Notes on a nanobody design against a common bean helical domain protein

The target is a bifunctional inhibitor/plant lipid transfer protein/seed storage helical domain-containing protein from Phaseolus vulgaris, the common bean. The binder is a nanobody of 119 residues, numbered straight along the chain and not by an antibody scheme. Every structure and outcome below is a model's computed view of the interface; nothing here was measured in a laboratory.

Target sequence: MVWPTRLSEGQMPASCDEYNPLFSPCVPYLVNPDFGIPSPRCCAGAAQVFGKANNPAAIQKLCTCLVVTMPSLSFKPQKLTQLSAACKIKLLFPIDKCIKA

Starting nanobody: QVQLQESGGGLVQAGGSLRLSCAASGISSLGVMAAWYRQTPGKQRERIAIIDEDGRTSYVDSVKGRFTISRDDAKNTMYLQMNSLIPEDTAVYYCNLVGLVGGRLRTFWGRGTQVTVSS

In silico complex, binder last:
């Protein structure tokens, strides 16, 4: 098992560029405890992002991108694990285990 | 180069009002989230208001009902209307944007503007 290495703050692999435009509308929901539901733009992008994570390599790529993104934007980890349910997206992997690395 | 410039700060008596502005240059939009923070000496910077690209807003309890964040996307400017000011509102106020630049989420900060509320 290879332990994740912490990337330097503000640096992002180029392979994350496909996720960031789709996930960016979720930033207000993910950082703000008072927003009870994600926006329609957030849910549409999240569905595409989570749909791409349909095999082990794609899941690992998404996990890597989330680990790099979350500390720099101060995402609430609880909001990320709740996002699929709030948008009514069936998630086929344990996203909370991604973001605890 | 992205720059955020706050204006509208100053000295005001308790009960008064101020309107802060944050003009963004070097970026084509206010991004997916715009926010106001404030900081008093010896304390951590606090996010007090946010507005998303659809105009949804959120406020901390201490300013709710007195402060209103808004955005004018045509002018690439966001605002904080501050009413019923009290001395506890004395702080440096910072604007903050989160947006996509070159496919990456980036965070930008203004230099801050002082607000002083006298009793």
């Amino acid at each position: 098992m290879v332990w994740p290495t912490r990337l330097s703050e503000g640096q992002m692999p180029a392979s994350c560029d496909e996720y960031n435009p789709l996930f960016s509308p979720c930033v207000p929901y993910l950082v703000n405890p008072d927003f009870g539901i994600p926006s329609p733009r957030c849910c549409a992008g999240a569905a595409q992002v989570f749909g791409k994570a349909n095999n082990p390599a794609a899941i690992q790529k998404l996990c890597t991108c989330l680990v790099v993104t979350m500390p720099s934007l101060s995402f609430k980890p609880q909001k990320l694990t709740q996002l699929s349910a709030a948008c009514k997206i069936k998630l086929l992997f344990p996203i909370d285990k991604c973001i605890k690395a | 180069q992205v720059q955020l410039q706050e204006s509208g700060g100053g000295l005001v008596q308790a009960g008064g009002s101020l309107r802060l502005s944050c003009a963004a240059s070097g970026i084509s939009s206010l991004g997916v989230m715009a926010a106001w923070y404030r900081q008093t000496p010896g304390k951590q910077r606090e996010r007090i208001a946010i507005i998303d690209e659809d105009g949804r807003t959120s406020y901390v309890d201490s300013v709710k009902g007195r402060f209103t964040i808004s955005r004018d996307d045509a002018k690439n400017t966001m605002y904080l209307q501050m009413n019923s000011l009290i001395p506890e509102d004395t702080a440096v106020y910072y604007c903050n944007l989160v947006g996509l630049v070159g496919g990456r989420l980036r965070t930008f900060w203004g230099r801050g503007t002082q607000v002083t509320v006298s009793s």

In the starting model, all three binding loops (CDRs) touch the target. In CDR1, Val32 and Met33 lie against the target's Val27, with Met33 reaching Pro28 and Val31. In CDR2, Asp54 forms a salt bridge with the target's Arg41, while Asp52, Arg56 and Ser58 gather around its Phe35. In CDR3, Val98 and Leu105 cover Val27 and Leu73, Leu100 sits by Asn20, and Arg104 rests on Met12. Each round changed one or two binder residues in the best design so far, called the parent.

1. Round 1 tried D54S in CDR2. Asp54 held a salt bridge with the target's Arg41. The change is predicted to leave affinity about the same, and the parent stayed. Ser54 made no lasting contact, but the binder's neighbouring Glu53, which had only packed against Arg41, now formed a salt bridge with it. That nearby negative charge probably covered the loss.

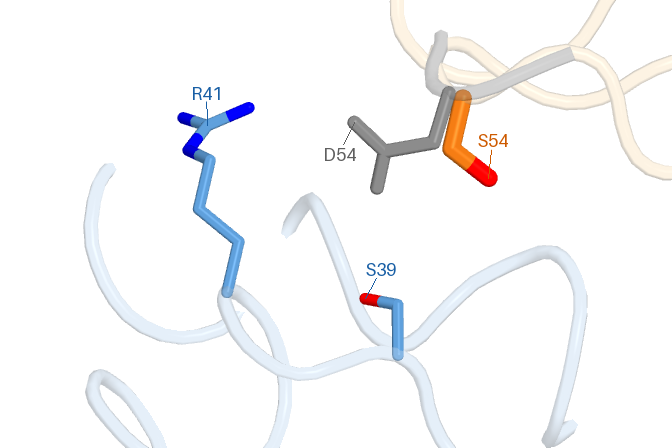
D54S, with the old side chain in gray, the new one in orange and the target's Ser39 and Arg41 in blue. Here and below, any dashes link polar atoms that lie close in one sampled model; a bond that most other predictions lack is treated as absent in the text.

2. Round 2 tried T57I + G102R. Thr57, late in CDR2, only grazed the target's Phe35, and Gly102 in CDR3 had no lasting contact. In silico the pair performed level with the parent, which was kept. Ile57 still only grazed Phe35 and Arg102 found no stable partner, so neither new side chain appears to have joined the interface.

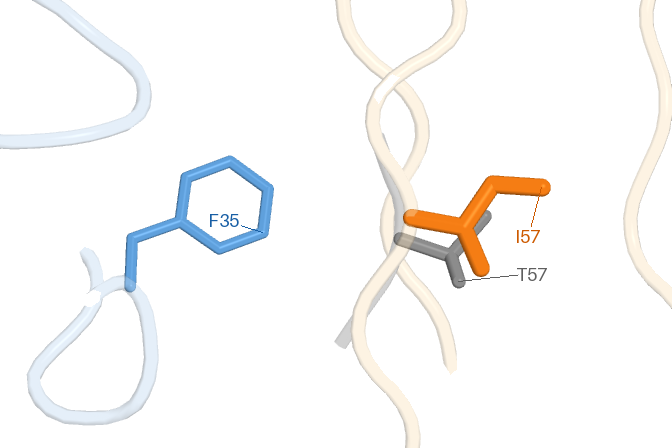
T57I, shown beside the target's Phe35.

3. Round 3 tried D52Y + G103S. Asp52 in CDR2 packed against the target's Pro28 and Phe35; Gly103 in CDR3 made a backbone hydrogen bond to Asn20. The pair is predicted to weaken binding severely, so the parent stayed. The model no longer settled on one placement, leaving no reliable contacts to read. Tyr is much bulkier than Asp and may not have fitted, but this pair cannot show which change did the harm.

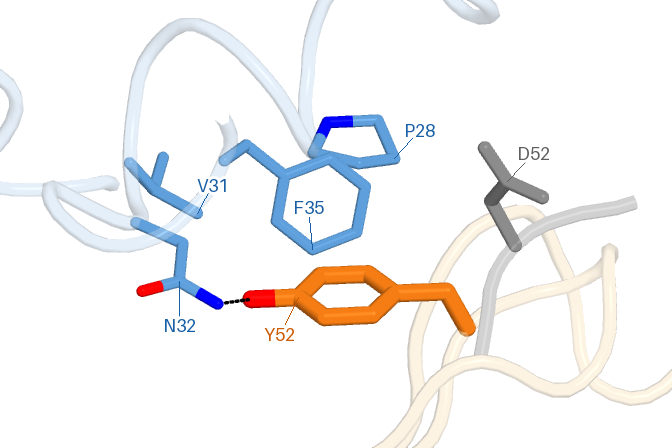
D52Y, with the target's Pro28, Val31, Asn32 and Phe35.

4. Round 4 tried T57A + G102Y, returning to the light toucher of Phe35 and the glycine without a steady contact. No real difference in affinity is expected, and the parent was retained. Ala57 still brushed Phe35 and Tyr102 touched nothing consistently. The binder's Ser58 lost its hydrogen bond to the target's Asn32, apparently at little cost.

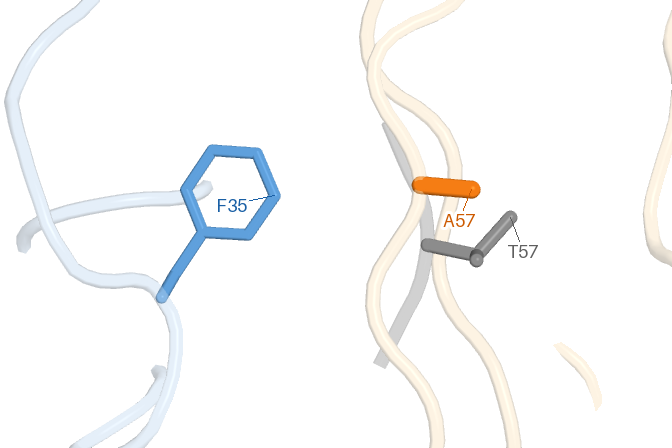
T57A, shown beside the target's Phe35.

5. Round 5 tried S58F in CDR2. Ser58 made a hydrogen bond to the target's Asn32 and packed against Phe35. The variant is predicted to bind about as well as the parent, which remained in place. Phe58 packed against Asp34 and Phe35 but gave up the hydrogen bond. Added aromatic contact may simply have offset the lost polar one.

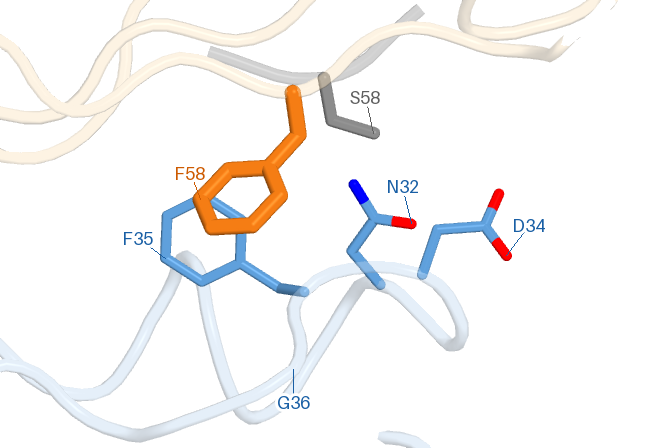
S58F, with the target's Asn32, Asp34, Phe35 and Gly36.

6. Round 6 tried G103R + R104K in CDR3. Gly103 supplied a backbone hydrogen bond to the target's Asn20, and Arg104 packed against Met12. Together the changes are predicted to strengthen binding, and both were carried into the new parent. Arg103 kept the backbone bond and packed against Asp17; Lys104 formed a salt bridge with Asp17 and a hydrogen bond to the backbone of Met12. Elsewhere, the binder's Arg47 gained contact with Asn32, while Ser58 lost its bond there and Val98 lost Leu73. Positive charge beside the acidic Asp17 is a likely reason, though the two changes were not separated.

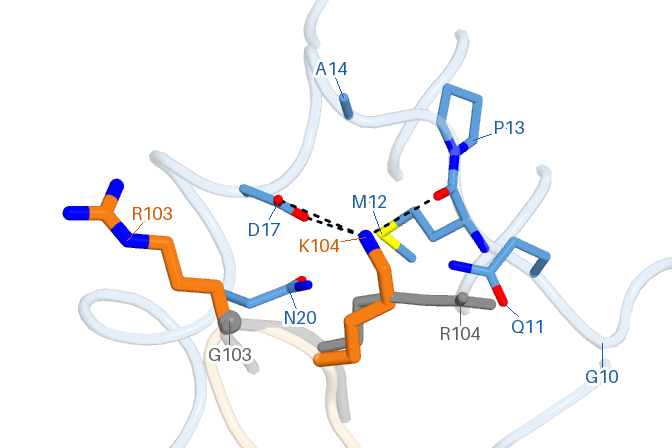
G103R and R104K, with the target's Gly10, Gln11, Met12, Pro13, Ala14, Asp17 and Asn20.

7. Round 7 tried D52G. Asp52 packed against the target's Pro28 and Phe35. The variant matched the parent in silico, and the parent stayed. Gly52 made only slight contact with those two residues. Asp54 lost its salt bridge with Arg41 and Arg47 lost Asn32, while Ser58 regained a hydrogen bond to Asn32. Asp52 had no charged partner on the target, which may be why removing its side chain cost little.

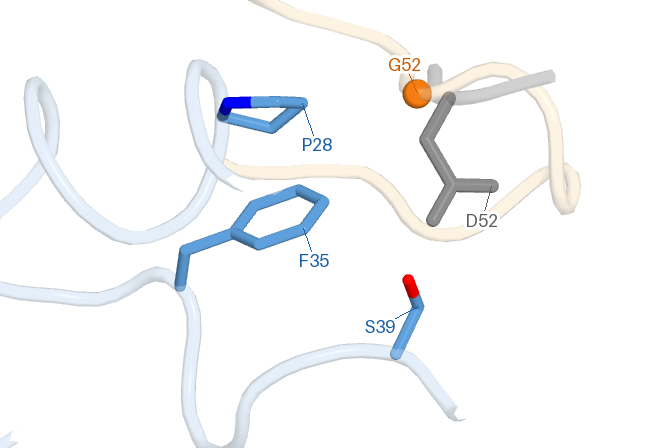
D52G, with the target's Pro28, Phe35 and Ser39.

8. Round 8 tried T107I, at the end of CDR3, where Thr107 made slight contact with the target's Leu73. Affinity is expected to be essentially unchanged, so the parent was kept. Ile107 packed against Ser72 and Leu73, Val98 regained Leu73, and Ser58 bonded to Asn32. Against that, Arg47 lost Asn32 and Leu105 lost Ser24. Gains and losses seem to have balanced.

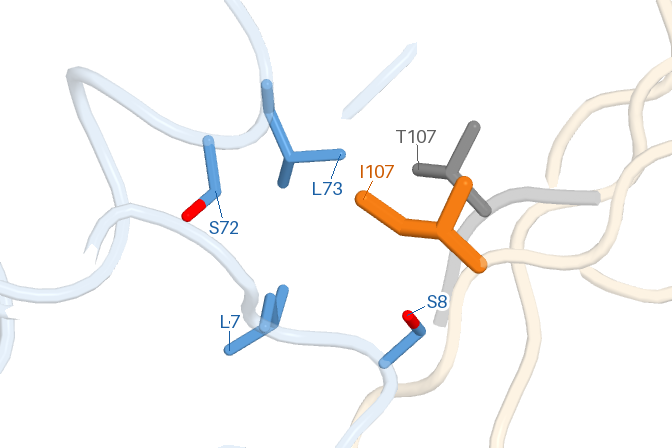
T107I, with the target's Leu7, Ser8, Ser72 and Leu73.

9. Round 9 tried V32L + S58W. Val32 in CDR1 packed against the target's Ser24 and Val27; Ser58 packed against Phe35. This pair underperformed the parent in silico and was dropped. Trp58 gained contacts with Asn32 and Asp34 as well as Phe35, including a hydrogen bond to Asn32. However, Leu32 lost Val27, Arg47 lost Asn32, and Asp54 lost its salt bridge with Arg41. Those losses may outweigh what Trp58 gained, but the share of each change is unknown.

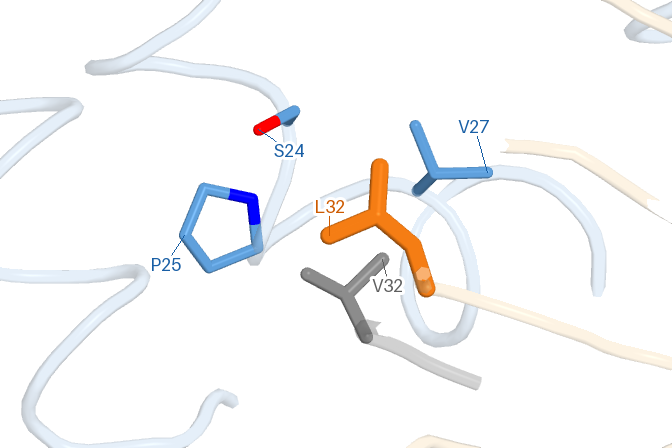
V32L, with the target's Ser24, Pro25 and Val27.

10. Round 10 tried L105W alone. Leu105 in CDR3 packed against the target's Ser24, Val27 and Leu73. The change is expected to enhance affinity, and Trp105 joined the parent. Trp105 kept all three contacts and added Thr69 and Ser72. Arg103 now also packed against Met12 and shared a backbone-to-backbone hydrogen bond with it, and Ser58 bonded to the backbone of Asp34. Val98 lost Val27, and Leu100 lost Pro21 and Ser24. The larger aromatic side chain probably covers this partly nonpolar patch better.

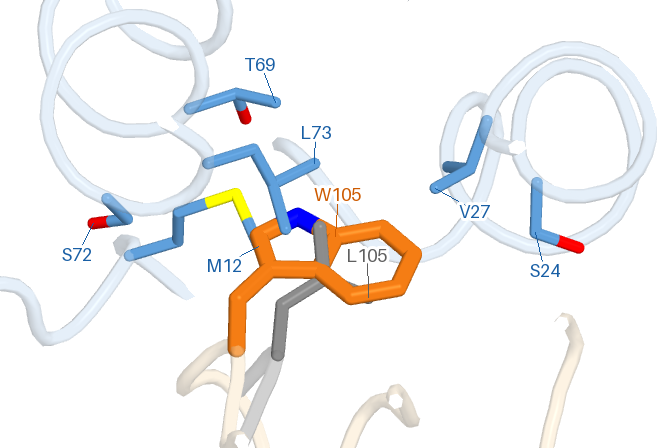
L105W, with the old binder laid onto the new pose and the target's Met12, Ser24, Val27, Thr69, Ser72 and Leu73.

11. Round 11 tried R103V. In the parent, Arg103 formed a salt bridge with the target's Asp17, packed against Met12 and Ala14, and shared a backbone-to-backbone bond with Met12. The variant is predicted to weaken binding, so Arg103 stayed. Val103 packed against Asp17 and made a backbone hydrogen bond to Asn20. Leu100 regained Pro21 and Ser24, while Trp105 lost Thr69. Valine has no charge to pair with Asp17, which plausibly explains the drop.

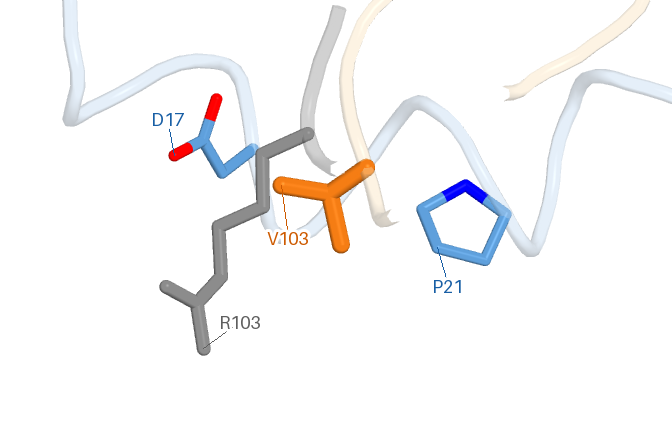
R103V, with the old binder laid onto the new pose and the target's Asp17 and Pro21.

12. Round 12 tried R56Y + W105H. Arg56 in CDR2 packed against the target's Phe35 and Ser39 and bonded to the backbone of Ile37; Trp105 covered Ser24, Val27, Thr69, Ser72 and Leu73. The pair fell far below the parent in silico and was rejected. The binder shifted on the target. Tyr56 held no lasting contact, while His105 kept Ser24, Val27 and Leu73 and bonded to Ser24. Losing Arg56's contacts may have mattered, but the pair leaves the blame open.

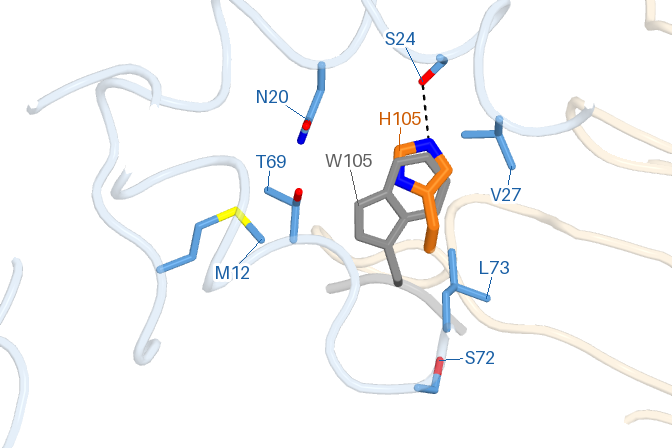
W105H, with the target's Met12, Asn20, Ser24, Val27, Thr69, Ser72 and Leu73.

13. Round 13 tried E53F + D54T. Both acidic CDR2 residues formed salt bridges with the target's Arg41. Their replacement is predicted to reduce affinity, and the parent stayed. Phe53 packed against Pro25, Pro28 and Arg41, while Thr54 only grazed Ser39. In Round 1, Glu53 remained to pair with Arg41; here neither acid did, a likely reason for the decline.

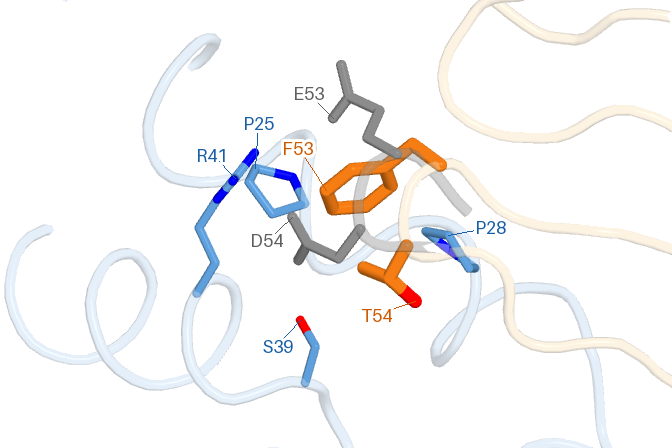
E53F and D54T, with the target's Pro25, Pro28, Ser39 and Arg41.

14. Round 14 tried D52Y + E53D. Asp52 packed against the target's Pro28 and Phe35, and Glu53 held a salt bridge with Arg41. A large loss of affinity is expected, so neither change was kept. The model again found no dependable placement. Tyr52 was also present in Round 3, which makes its bulk a suspect, but it has never been tested alone.

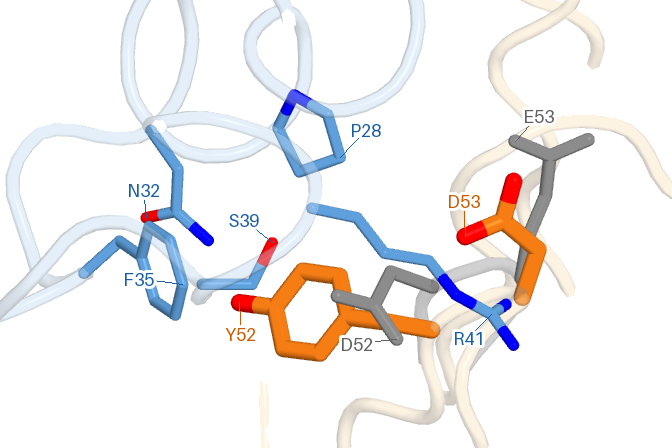
D52Y and E53D, with the target's Pro28, Asn32, Phe35, Ser39 and Arg41.

15. Round 15 tried R103F + W105E, replacing the partner of the target's Asp17 and the broad cover over Val27 and Leu73. Predicted binding dropped drastically, and the parent was retained. No trustworthy pose emerged. The pair removes a positive charge near Asp17 and puts a negative one where an aromatic ring met nonpolar residues; either could have contributed.

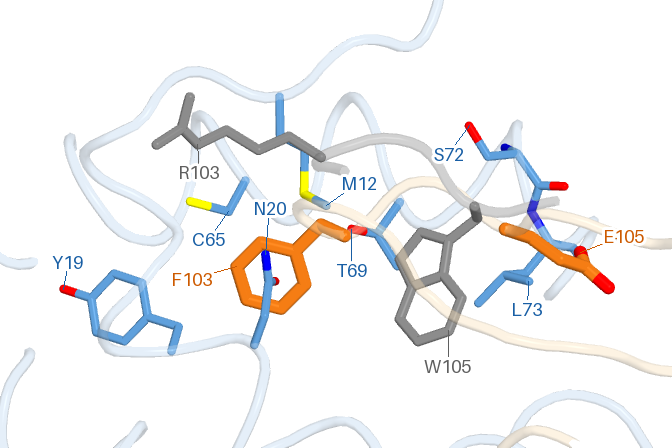
R103F and W105E, with the variant laid onto the earlier design's pose and the target's Met12, Tyr19, Asn20, Cys65, Thr69, Ser72 and Leu73.

16. Round 16 tried M33F in CDR1. Met33 packed against the target's Pro28 and Val31. The variant is predicted to be on a par with the parent, which was left unchanged. Phe33 touched Val27 as well as Pro28 and Val31, and Gly102 gained a backbone hydrogen bond to Gln11. One large nonpolar side chain seems to have served about as well as the other.

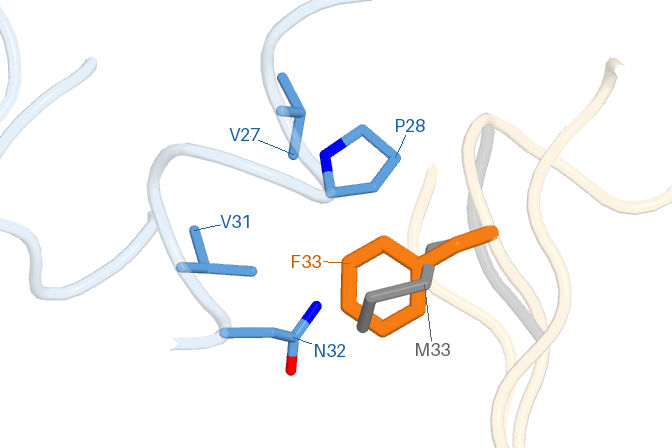
M33F, with the target's Val27, Pro28, Val31 and Asn32.

17. Round 17 tried I50S + S58T in CDR2. Ile50 packed against the target's Asn32 and Phe35; Ser58 packed against Phe35 and bonded to the backbone of Asp34. The pair outperformed the parent in silico, and both changes were adopted. Ser50 made a hydrogen bond to Asn32, and Thr58 packed against Asp34 and Phe35 without the earlier bond. Met33 gained Asn32 and Phe35, and Arg47 gained a salt bridge with Asp34. A small polar residue may suit Asn32 better than Ile, though the pair does not isolate that effect.

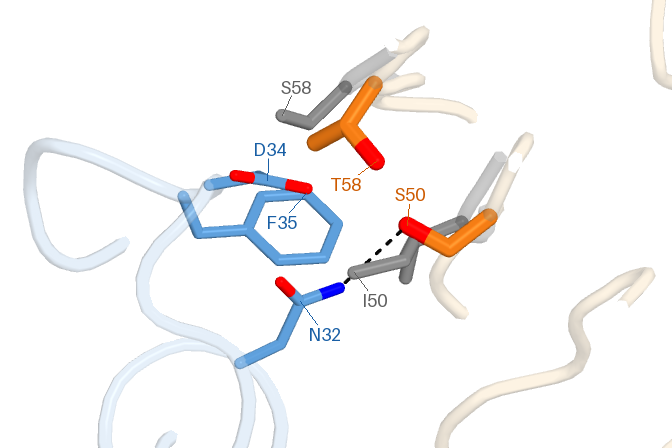
I50S and S58T, with the target's Asn32, Asp34 and Phe35.

The design from Round 17 is the overall best. It carries I50S, S58T, G103R, R104K and L105W, and is predicted to bind far more strongly than the starting nanobody.

Final nanobody: QVQLQESGGGLVQAGGSLRLSCAASGISSLGVMAAWYRQTPGKQRERIASIDEDGRTTYVDSVKGRFTISRDDAKNTMYLQMNSLIPEDTAVYYCNLVGLVGRKWRTFWGRGTQVTVSS

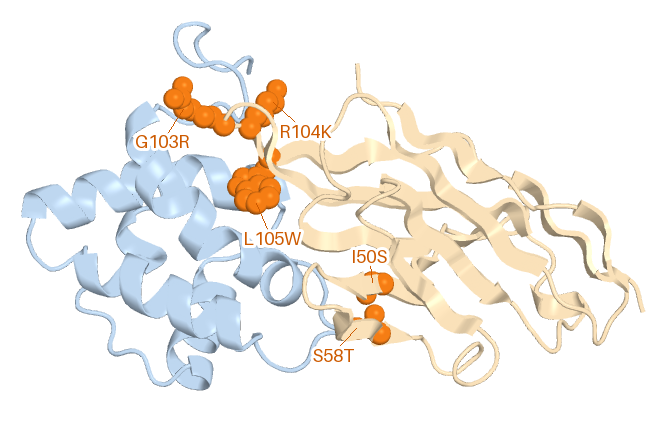
The whole final complex, with the target in pale blue, the binder in pale orange and the side chains that differ from the start as orange spheres.

What this target wants from a binder

The predictions favor a broad aromatic residue at 105, over the target's Ser24, Val27, Thr69 and Leu73. Trp beat Leu there in a direct test; His and Glu appeared only in pairs that did much worse. At 103 they favor a positive charge near Asp17: Arg beat Val when tested alone. Lys104 arrived with Arg103, so its own value is unproven.

Around Arg41, the binder should keep an acid at 53 or 54. Losing Asp54 was tolerated while Glu53 remained, but replacing both was not. Position 33 wants a large nonpolar side chain, Met or Phe. Position 58 near Phe35 accepts Ser or Phe, and Thr did well alongside Ser50, which meets the polar Asn32.

Some cautions rest on pairs alone. Tyr at 52 is best avoided, since both designs carrying it did far worse, whereas Gly was tolerated. Arg56 and Val32 are safest left as they are, because their replacements were tried only in pairs that lost ground. Positions 57, 102 and 107 offered no predicted gain from the changes tried.